Mutating an antibody Fv against a phage protein

The target is a phage protein, or possibly one domain of it. Its binding site spans several strands and loops, where hydrophobic side chains lie among arginines and glutamates.

Target sequence: MSAPGRFGRLIQRLHERGQQRLSDAVGEFRGIGRPPIKGVPLQVDRNLTYEGPDGVFITDKVGISWLAKDVPTASRGDLFVIGSSRYLVEKLIANDGWLLTAATIEEEA

The binder is an antibody Fv, made of heavy and light variable domains.

Starting sequences: VH: QVELVQSGAEVKKPGESLKISCKGSGYTFTKYNIGWVRQAPGKGLEWMGEIAFRLDQIEYSPSFQGQVTISADKSISTAYLQWSSLKASDTAMYYCARRQNPADPFDYWGQGTLVTVSS VL: DIALTQPASVSGSPGQSITISCTGTSSDVGGYSYVSWYQQHPGKAPKLMIYEDSKRPSGVSNRFSGSKSGNTASLTISGLQAEDEADYYCSSNGDSKWYVVFGGGTKLTVL

Predicted complex (target, then binder):
């Protein structure tokens, strides 16, 4: 890619503006063995559809998206908390270096 | 009301196998992890490992990896801790405890199972 | 590789306040996960007293309070009573290889 560092920084700024304007909530990230990160803008997608192995689409999870600068990564077993709602990370399904999306299981309070 | 009821005390010889149990009631068993905690006589608490039903995942402390097997029978709301060959150093109290996620504390504990391993 | 250090024992007289410390080492309490505190009477299972550094479960007396500053968490028991005589453990998540680490435990004696 011509000028990938400059182009990559532009893409990051676009994601940041989009997340700030389109995020549904502000929540807390609780990573295993890590300090909690508060005040994270989160996008909640209750209609998540993503391609699993062999092209089969998966539709039974809640998608959580956030900016890498706020939370660098999330692993299986990590938790997002929004008010009284809790979202258990099952797997990271998208990471373009700036915006991350996890498939999560919503927990009853 | 939430309860975790463990199997009774065991007296064993080195080299014998053992499987102890932890039965949960008063809640939806598969919505919580079951962790196992060891306490040697006069010593502190050590997390051994945990089964996370929602994630279909079993995690072990590095100190206990390969030393014990954690399993469950969801149809009877029961988790298990198992040794294939006991050692005298396995003499301890073993607790099961539940938590909702790995980021949560253990909110309910079983009464403990005393395992004594002696020649 | 987190380790949680507690004093081996503390003592106090009825009605006094005491504090039990829990200090992280190389992977640090203050820079890491929430801390929980458990009370264990002899021959009994541990009981959760404090979670998320400072919150009390329903049914736990407000004489028990928790705090965290830097890499040290603290459990404070005010209005000390004979029934508070027990072992107390802090716990937190370990690094990526450890999901739960307990401190070594503190024996509280009420004189």
């Amino acid at each position: 890619m011509s000028a990938p560092g400059r182009f990559g920084r532009l893409i990051q700024r676009l994601h940041e503006r989009g997340q700030q304007r389109l995020s549904d909530a502000v929540g807390e990230f609780r990573g295993i063995g890590r300090p909690p990160i508060k005040g994270v803008p989160l996008q909640v997608d209750r209609n998540l559809t993503y391609e699993g192995p062999d092209g089969v689409f998966i539709t039974d999870k809640v998608g959580i998206s956030w900016l890498a600068k706020d939370v660098p990564t999330a692993s299986r077993g990590d938790l997002f908390v929004i008010g009284s709602s809790r979202y258990l990370v099952e797997k990271l399904i998208a990471n373009d270096g700036w915006l991350l999306t996890a498939a999560t299981i919503e927990e009853e309070a | 009301q939430v309860e975790l009821v463990q199997s009774g005390a065991e007296v064993k010889k080195p080299g014998e196998s053992l499987k102890i149990s932890c039965k949960g009631s008063g809640y939806t068993f598969t919505k919580y992890n079951i962790g196992w905690v060891r306490q040697a006589p006069g010593k502190g608490l050590e997390w051994m490992g945990e089964i996370a039903f929602r994630l279909d995942q079993i995690e072990y402390s590095p100190s206990f990896q390969g030393q014990v097997t954690i399993s469950a029978d969801k149809s009877i709301s029961t988790a298990y801790l198992q040794w294939s060959s006991l050692k005298a150093s396995d003499t301890a109290m073993y607790y099961c405890a539940r938590r909702q996620n790995p980021a949560d504390p253990f909110d309910y504990w079983g009464q403990g199972t005393l395992v004594t391993v002696s020649s | 590789d987190i380790a949680l250090t507690q004093p081996a024992s503390v003592s106090g007289s009825p009605g006094q306040s005491i504090t039990i410390s829990c200090t992280g080492t190389s992977s640090d309490v203050g820079g890491y996960s929430y801390v929980s505190w458990y009370q264990q009477h002899p021959g009994k299972a541990p009981k959760l007293m404090i979670y998320e550094d400072s919150k009390r479960p329903s049914g736990v007396s407000n004489r028990f309070s928790g705090s965290k500053s830097g890499n040290t968490a603290s459990l404070t028991i005010s209005g000390l009573q004979a029934e508070d005589e027990a072992d107390y453990y802090c716990s937190s998540n370990g690094d990526s290889k450890w999901y739960v680490v307990f401190g070594g435990g503190t024996k509280l004696t009420v004189l």

Residues are numbered sequentially along each chain, not by an antibody scheme. Binder residues are marked heavy or light, and all others belong to the target. Every complex described is a computed model, and every binding outcome is a prediction rather than a measurement. Each variant is built from, and compared with, the best design so far, called the working design.

1. The first variant has valine in place of light Ser33, a CDR-L1 residue that grazes the target loop at Gly33, Arg34 and Pro35. Predicted binding favors the working design by a wide margin. The variant cannot be placed reliably on the target and is dropped. A branch so near the backbone, or the loss of the hydroxyl, may suit this loop poorly.

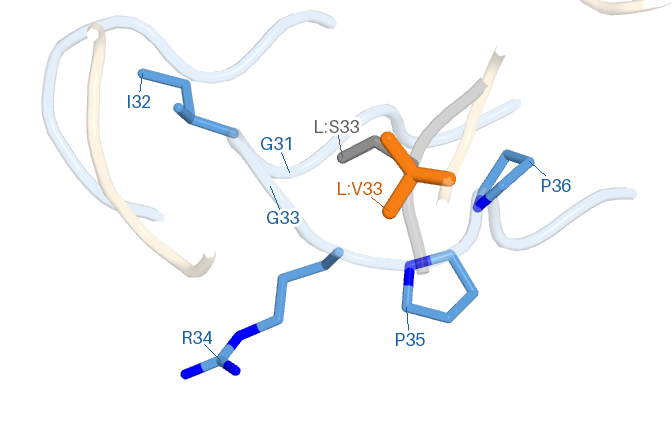
Valine (orange) in place of light Ser33 (gray), with target residues Gly31 to Pro36 in blue. The close-ups each come from a single predicted structure, whose polar contacts are dashed; the discussion ignores those that don't recur across predictions.

2. This variant has isoleucine in place of heavy Leu55, leucine in place of heavy Asn101 and tyrosine in place of heavy Phe106. Heavy Leu55 lies against Arg76, Leu88 and Glu90, with a backbone hydrogen bond to Arg76. Heavy Asn101 touches Leu88 and hydrogen-bonds to Glu107, while heavy Phe106 has no lasting contact. The variant is predicted to fall far short of the working design. No dependable complex emerges, and the mutations, whose effects cannot be separated here, are discarded.

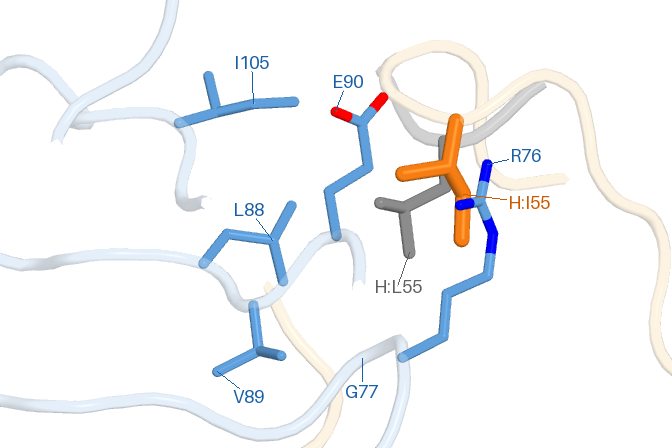
Isoleucine in place of heavy Leu55, overlaid on the earlier pose near Arg76, Leu88 and Glu90.

3. Valine goes in place of heavy Ala103, a CDR-H3 residue that only brushes Arg30. With this mutation, the binder is expected to bind more tightly, and the variant becomes the working design. The valine rests against Arg30, Ile32 and Leu79, and heavy Pro102 reaches Gly77, although heavy Arg54 leaves Ile105. Two added methyl groups probably cover a hydrophobic patch that alanine is too short to reach.

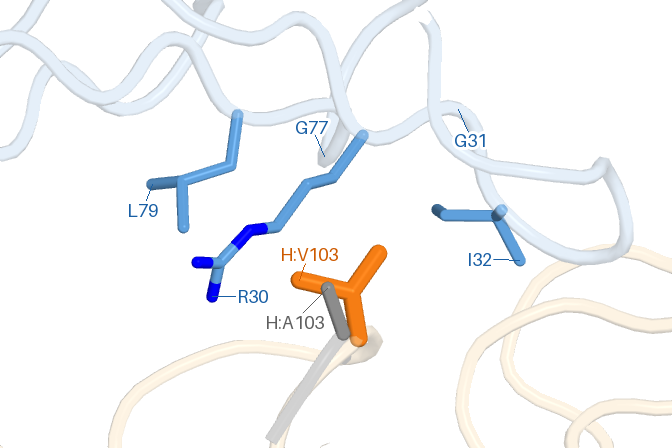
Valine in place of heavy Ala103, with Arg30, Ile32 and Leu79.

4. Leucine goes in place of heavy Arg54, which forms a salt bridge from CDR-H2 to Glu107. Predicted binding is essentially unchanged, so arginine stays. The leucine lies against Leu88, Ile105 and Glu107, while heavy Gln100 shifts its hydrogen bond from Glu107 to Arg86. Nonpolar contact appears to make up for the lost charge pair.

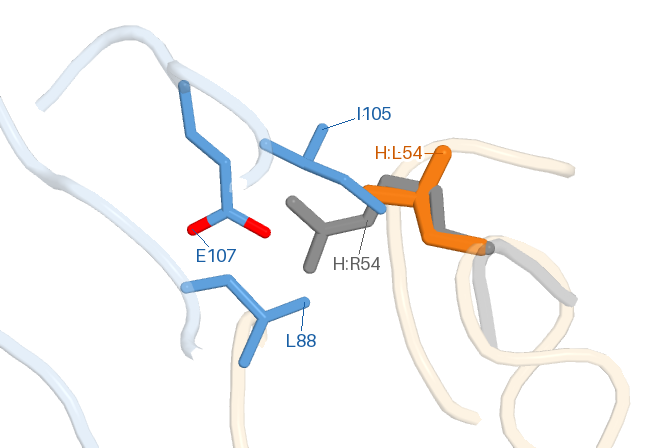
Leucine in place of heavy Arg54, with Leu88, Ile105 and Glu107.

5. Valine goes in place of light Tyr34, which hydrogen-bonds to Glu28 and lies across Glu28, Arg30 and Pro36. The computed comparison is roughly a tie, and tyrosine stays. Valine keeps only Pro36, and light Lys55 comes near the similarly charged Arg30. Gains elsewhere may compensate, since heavy Lys31 pairs with Glu108 and heavy Arg54 regains Ile105.

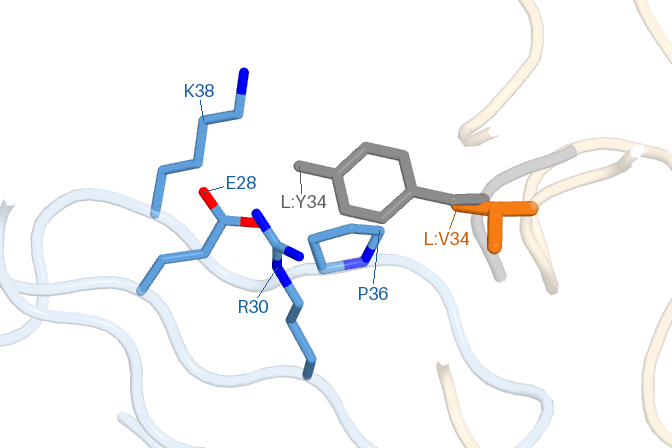
Valine in place of light Tyr34, with Glu28, Arg30 and Pro36.

6. Tryptophan goes in place of heavy Asp104, the salt-bridge partner of Arg86. This binder greatly underperforms the working design in predicted binding and is set aside. It has no convincing position on the target. A bulky, neutral ring probably cannot stand in for a carboxylate facing a positive charge.

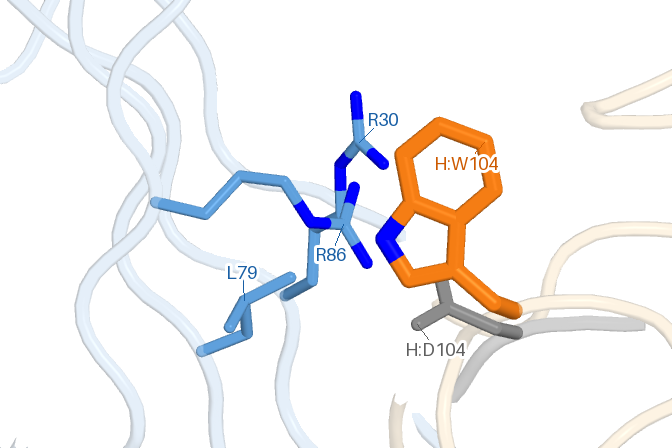
Tryptophan in place of heavy Asp104, overlaid on the earlier pose near Arg30, Leu79 and Arg86.

7. Tryptophan goes in place of heavy Val103, which touches Arg30, Ile32 and Leu79. With this mutation, the binder is expected to bind less tightly, so valine stays. Tryptophan keeps those partners, adds Gly31 and hydrogen-bonds to the Arg30 backbone. Heavy Lys31 and heavy Arg54 also gain contacts, but heavy Gln57 and heavy Gln100 lose their hydrogen bonds to Arg76 and Glu107, and heavy Asn101 trades Leu88 for Leu79. The large ring seems to fit at its neighbors' expense.

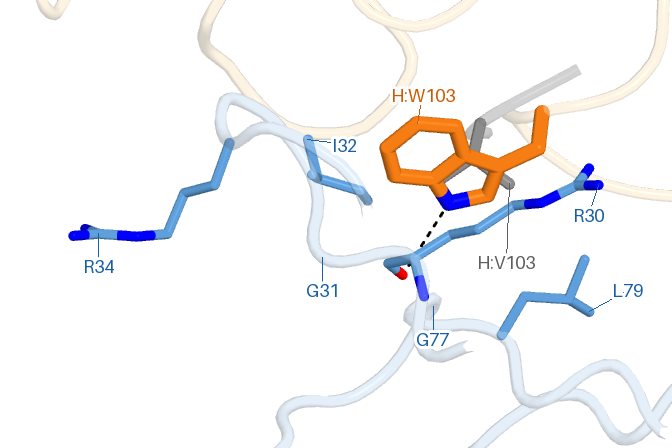
Tryptophan in place of heavy Val103, with Arg30, Gly31, Ile32 and Leu79.

8. Leucine in place of heavy Asn101 is now tried alone, removing the amide side chain that touches Leu88 and hydrogen-bonds to Glu107. Predicted binding is greatly weakened, and asparagine stays. The model gives no reliable complex. Leucine is similar in size but its side chain cannot hydrogen-bond, which suggests that polarity matters here. This mutation could be enough to explain variant 2.

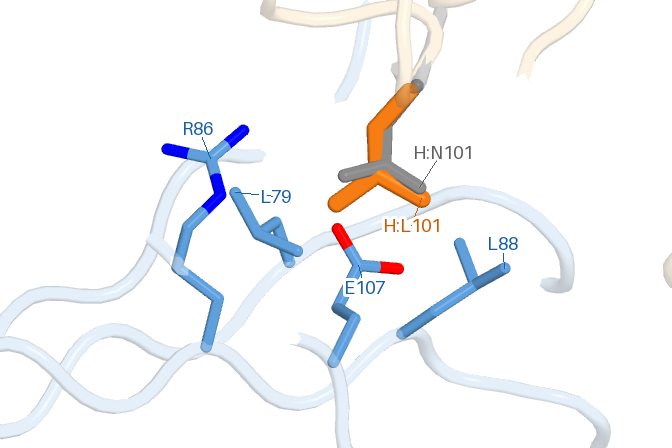
Leucine in place of heavy Asn101, overlaid on the earlier pose near Leu88 and Glu107.

9. This variant has aspartate in place of heavy Asn101, tyrosine in place of heavy Asp104 and lysine in place of light Tyr34. The original residues make polar contacts with Glu107, Arg86 and Glu28, respectively. The predicted advantage lies heavily with the working design, which stands. The variant's placement is uncertain. Aspartate may repel Glu107 and tyrosine cannot form the salt bridge, but neither effect is isolated.

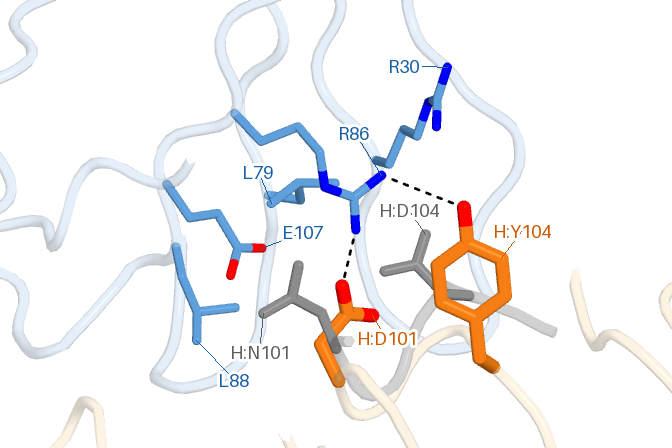
Aspartate in place of heavy Asn101 and tyrosine in place of heavy Asp104, with Arg86, Leu88 and Glu107.

10. Histidine in place of heavy Pro102 and tyrosine in place of heavy Asp104 accompany glutamine in place of light Asn93. The proline touches Ile32 and Gly77, the aspartate pairs with Arg86, and the asparagine touches Ile32. This binder is predicted to trail the working design badly and is dropped. No trustworthy complex is found. Losing the salt bridge is a plausible cause, shared with variants 6 and 9, though removing proline may also loosen CDR-H3.

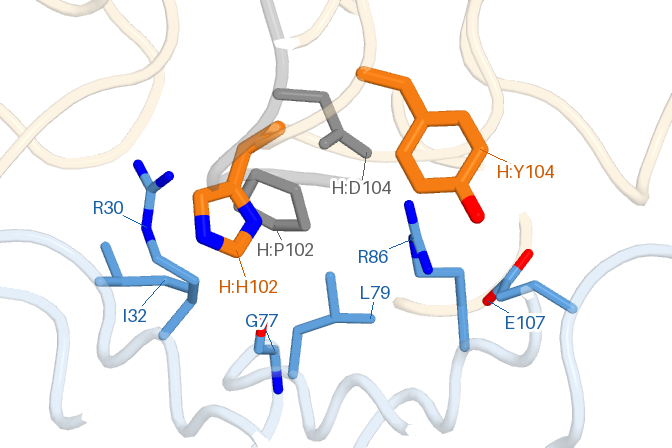
Histidine in place of heavy Pro102 and tyrosine in place of heavy Asp104, with Ile32, Gly77 and Arg86.

11. This variant has phenylalanine in place of light Gly30, histidine in place of light Ser33 and aspartate in place of light Glu52. The glycine skims Pro35, the serine rests on Gly33, and the glutamate pairs with Arg30. With these mutations, binding is expected to weaken, and none is kept. Histidine hydrogen-bonds to the Gly33 backbone, aspartate preserves the salt bridge, and phenylalanine finds no stable partner. Elsewhere, new contacts with Glu108 and Pro35 may fail to repay the packing lost by heavy Asn101, heavy Pro102 and light Asn93.

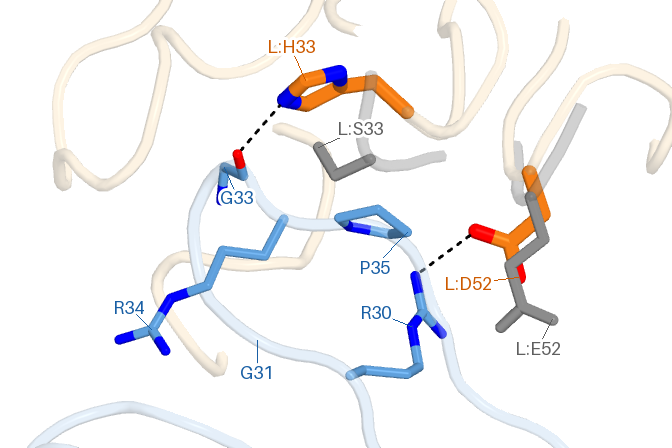
Histidine in place of light Ser33 and aspartate in place of light Glu52, with Arg30 and Gly33.

12. Valine goes in place of light Tyr32, which makes only glancing contact with Arg34 and Pro35. Predicted binding is about the same, and the working design stands. Valine just reaches Pro35, while heavy Lys31 pairs with Glu108 and heavy Arg54 meets Ile105. The aromatic ring apparently contributes little at this edge of the site.

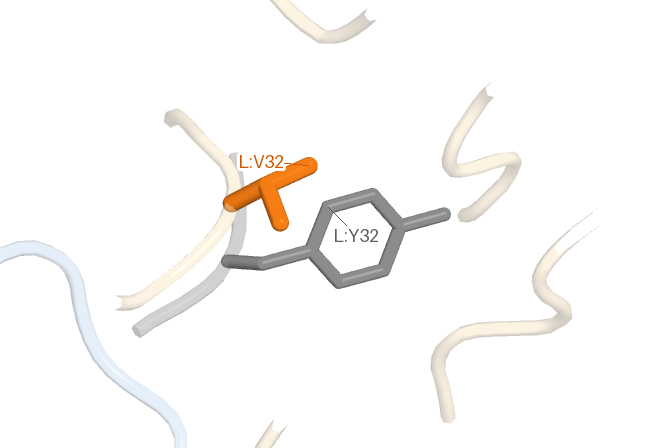
Valine in place of light Tyr32, with no target residue close enough to draw.

13. Serine goes in place of light Tyr99, a CDR-L3 residue with no persistent target contact. The predicted advantage goes to the variant, which becomes the working design. Serine does not engage the target either, and the only gain is that heavy Arg54 settles against Ile105. That also occurs in variants that tie, so the contacts do not explain the improvement.

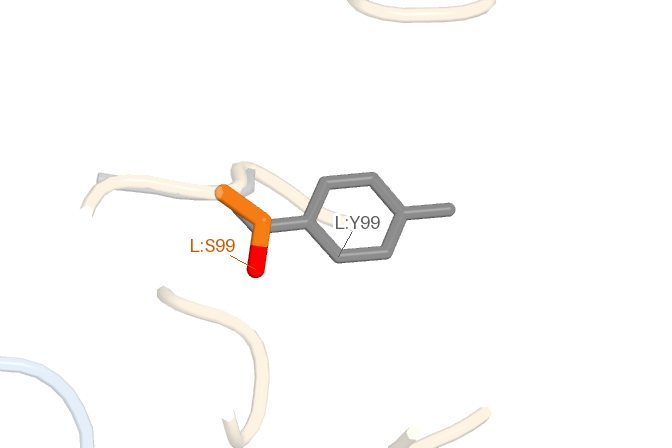
Serine in place of light Tyr99, with no target residue close enough to draw.

14. This variant has leucine in place of heavy Gln57, arginine in place of heavy Gln100 and leucine in place of heavy Asn101. Heavy Gln57 hydrogen-bonds to Arg76, and the other two to Glu107. This binder falls far below the working design in predicted binding and is discarded. Its position on the target is unresolved. Given variant 8, losing heavy Asn101 may suffice, so the other mutations cannot be judged.

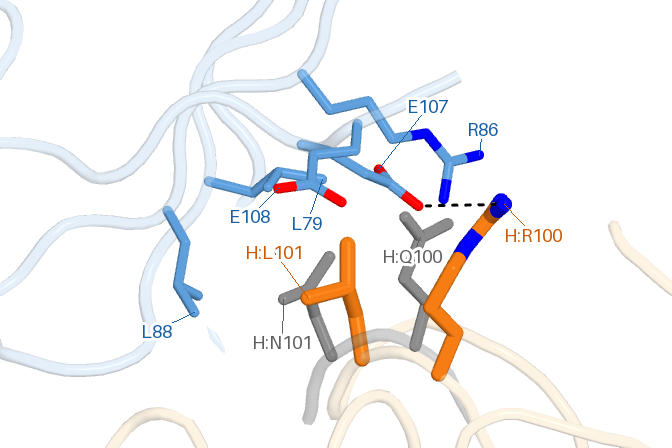
Leucine in place of heavy Asn101 and arginine in place of heavy Gln100, with Arg86, Leu88 and Glu107.

15. Tyrosine goes in place of heavy Val103, which still covers Arg30, Ile32 and Leu79. With this mutation, the binder is expected to bind far less tightly, and valine stays. Tyrosine touches Arg30 and Gly31 and hydrogen-bonds to the Gly31 backbone, but abandons Ile32 and Leu79. Heavy Gln100 loses its hydrogen bond to Glu107, heavy Asn101 leaves Leu88, and heavy Pro102 leaves Gly77. As with tryptophan, an oversized side chain probably displaces CDR-H3.

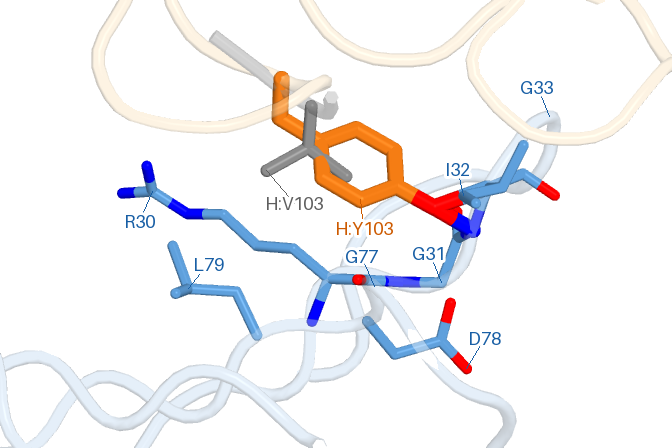
Tyrosine in place of heavy Val103, with Arg30, Gly31, Ile32 and Leu79.

16. Leucine in place of heavy Arg54 is combined with glycine in place of light Val29 and isoleucine in place of light Tyr32. The arginine now lies against Ile105 and Glu107 without a salt bridge, the valine has no lasting contact, and the tyrosine grazes Arg34, Pro35 and Pro36. Predicted binding improves, and all three mutations are kept. Leucine adds Leu88 to the arginine's contacts, while neither new light residue engages the target. Better hydrophobic packing may help, but leucine alone ties in variant 4, so no single mutation can be credited.

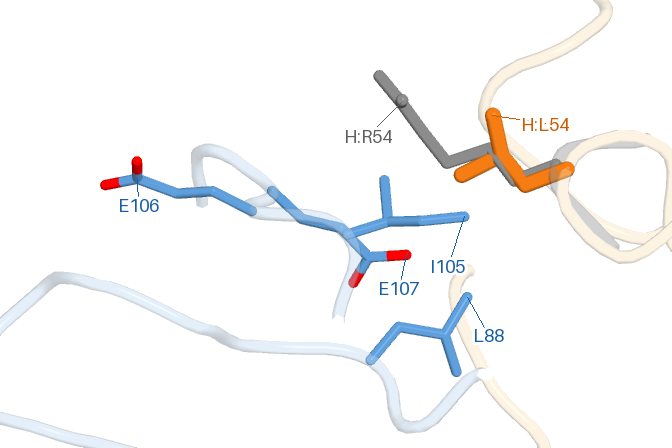
Leucine in place of heavy Arg54, with Leu88, Ile105 and Glu107.

Variant 16 is the best design overall, with a confidently modeled interface and far better predicted binding than the start. Its new residues are heavy Leu54, heavy Val103, light Gly29, light Ile32 and light Ser99.

Final sequences: VH: QVELVQSGAEVKKPGESLKISCKGSGYTFTKYNIGWVRQAPGKGLEWMGEIAFLLDQIEYSPSFQGQVTISADKSISTAYLQWSSLKASDTAMYYCARRQNPVDPFDYWGQGTLVTVSS VL: DIALTQPASVSGSPGQSITISCTGTSSDGGGISYVSWYQQHPGKAPKLMIYEDSKRPSGVSNRFSGSKSGNTASLTISGLQAEDEADYYCSSNGDSKWSVVFGGGTKLTVL

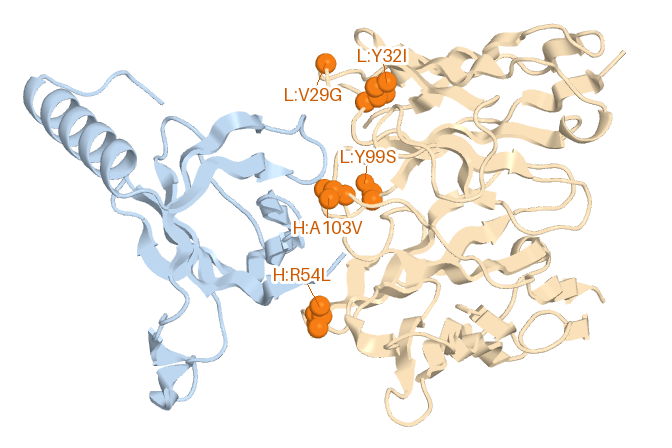
The final complex, with the target pale blue, the binder pale orange and side chains that differ from the start as orange spheres.

The predictions favor a CDR-H3 that matches the site's mixed chemistry: an amide at heavy 101 for Glu107, a carboxylate at heavy 104 for Arg86, and a compact hydrophobic side chain at heavy 103 for the target's Ile32 and Leu79. At heavy 103, valine does better than either alanine or the aromatic residues tried. Heavy Gln100 and heavy Pro102 support this core, though neither is tested alone.

Around the core, heavy Leu54 and heavy Leu55 cover Leu88, heavy Gln57 hydrogen-bonds to Arg76, and light Glu52 pairs with Arg30. Light Ser33, light Tyr34, light Asn93 and light Trp98 hold the target loop from Gly31 to Pro36. Light 32 and light 34 tolerate valine, and serine is favored over tyrosine at light 99 for reasons that remain unclear. The predictions argue against valine at light 33, leucine at heavy 101, and aromatic rings at heavy 103 or heavy 104. They also suggest that a new contact is worth little if it disturbs those already made by CDR-H3.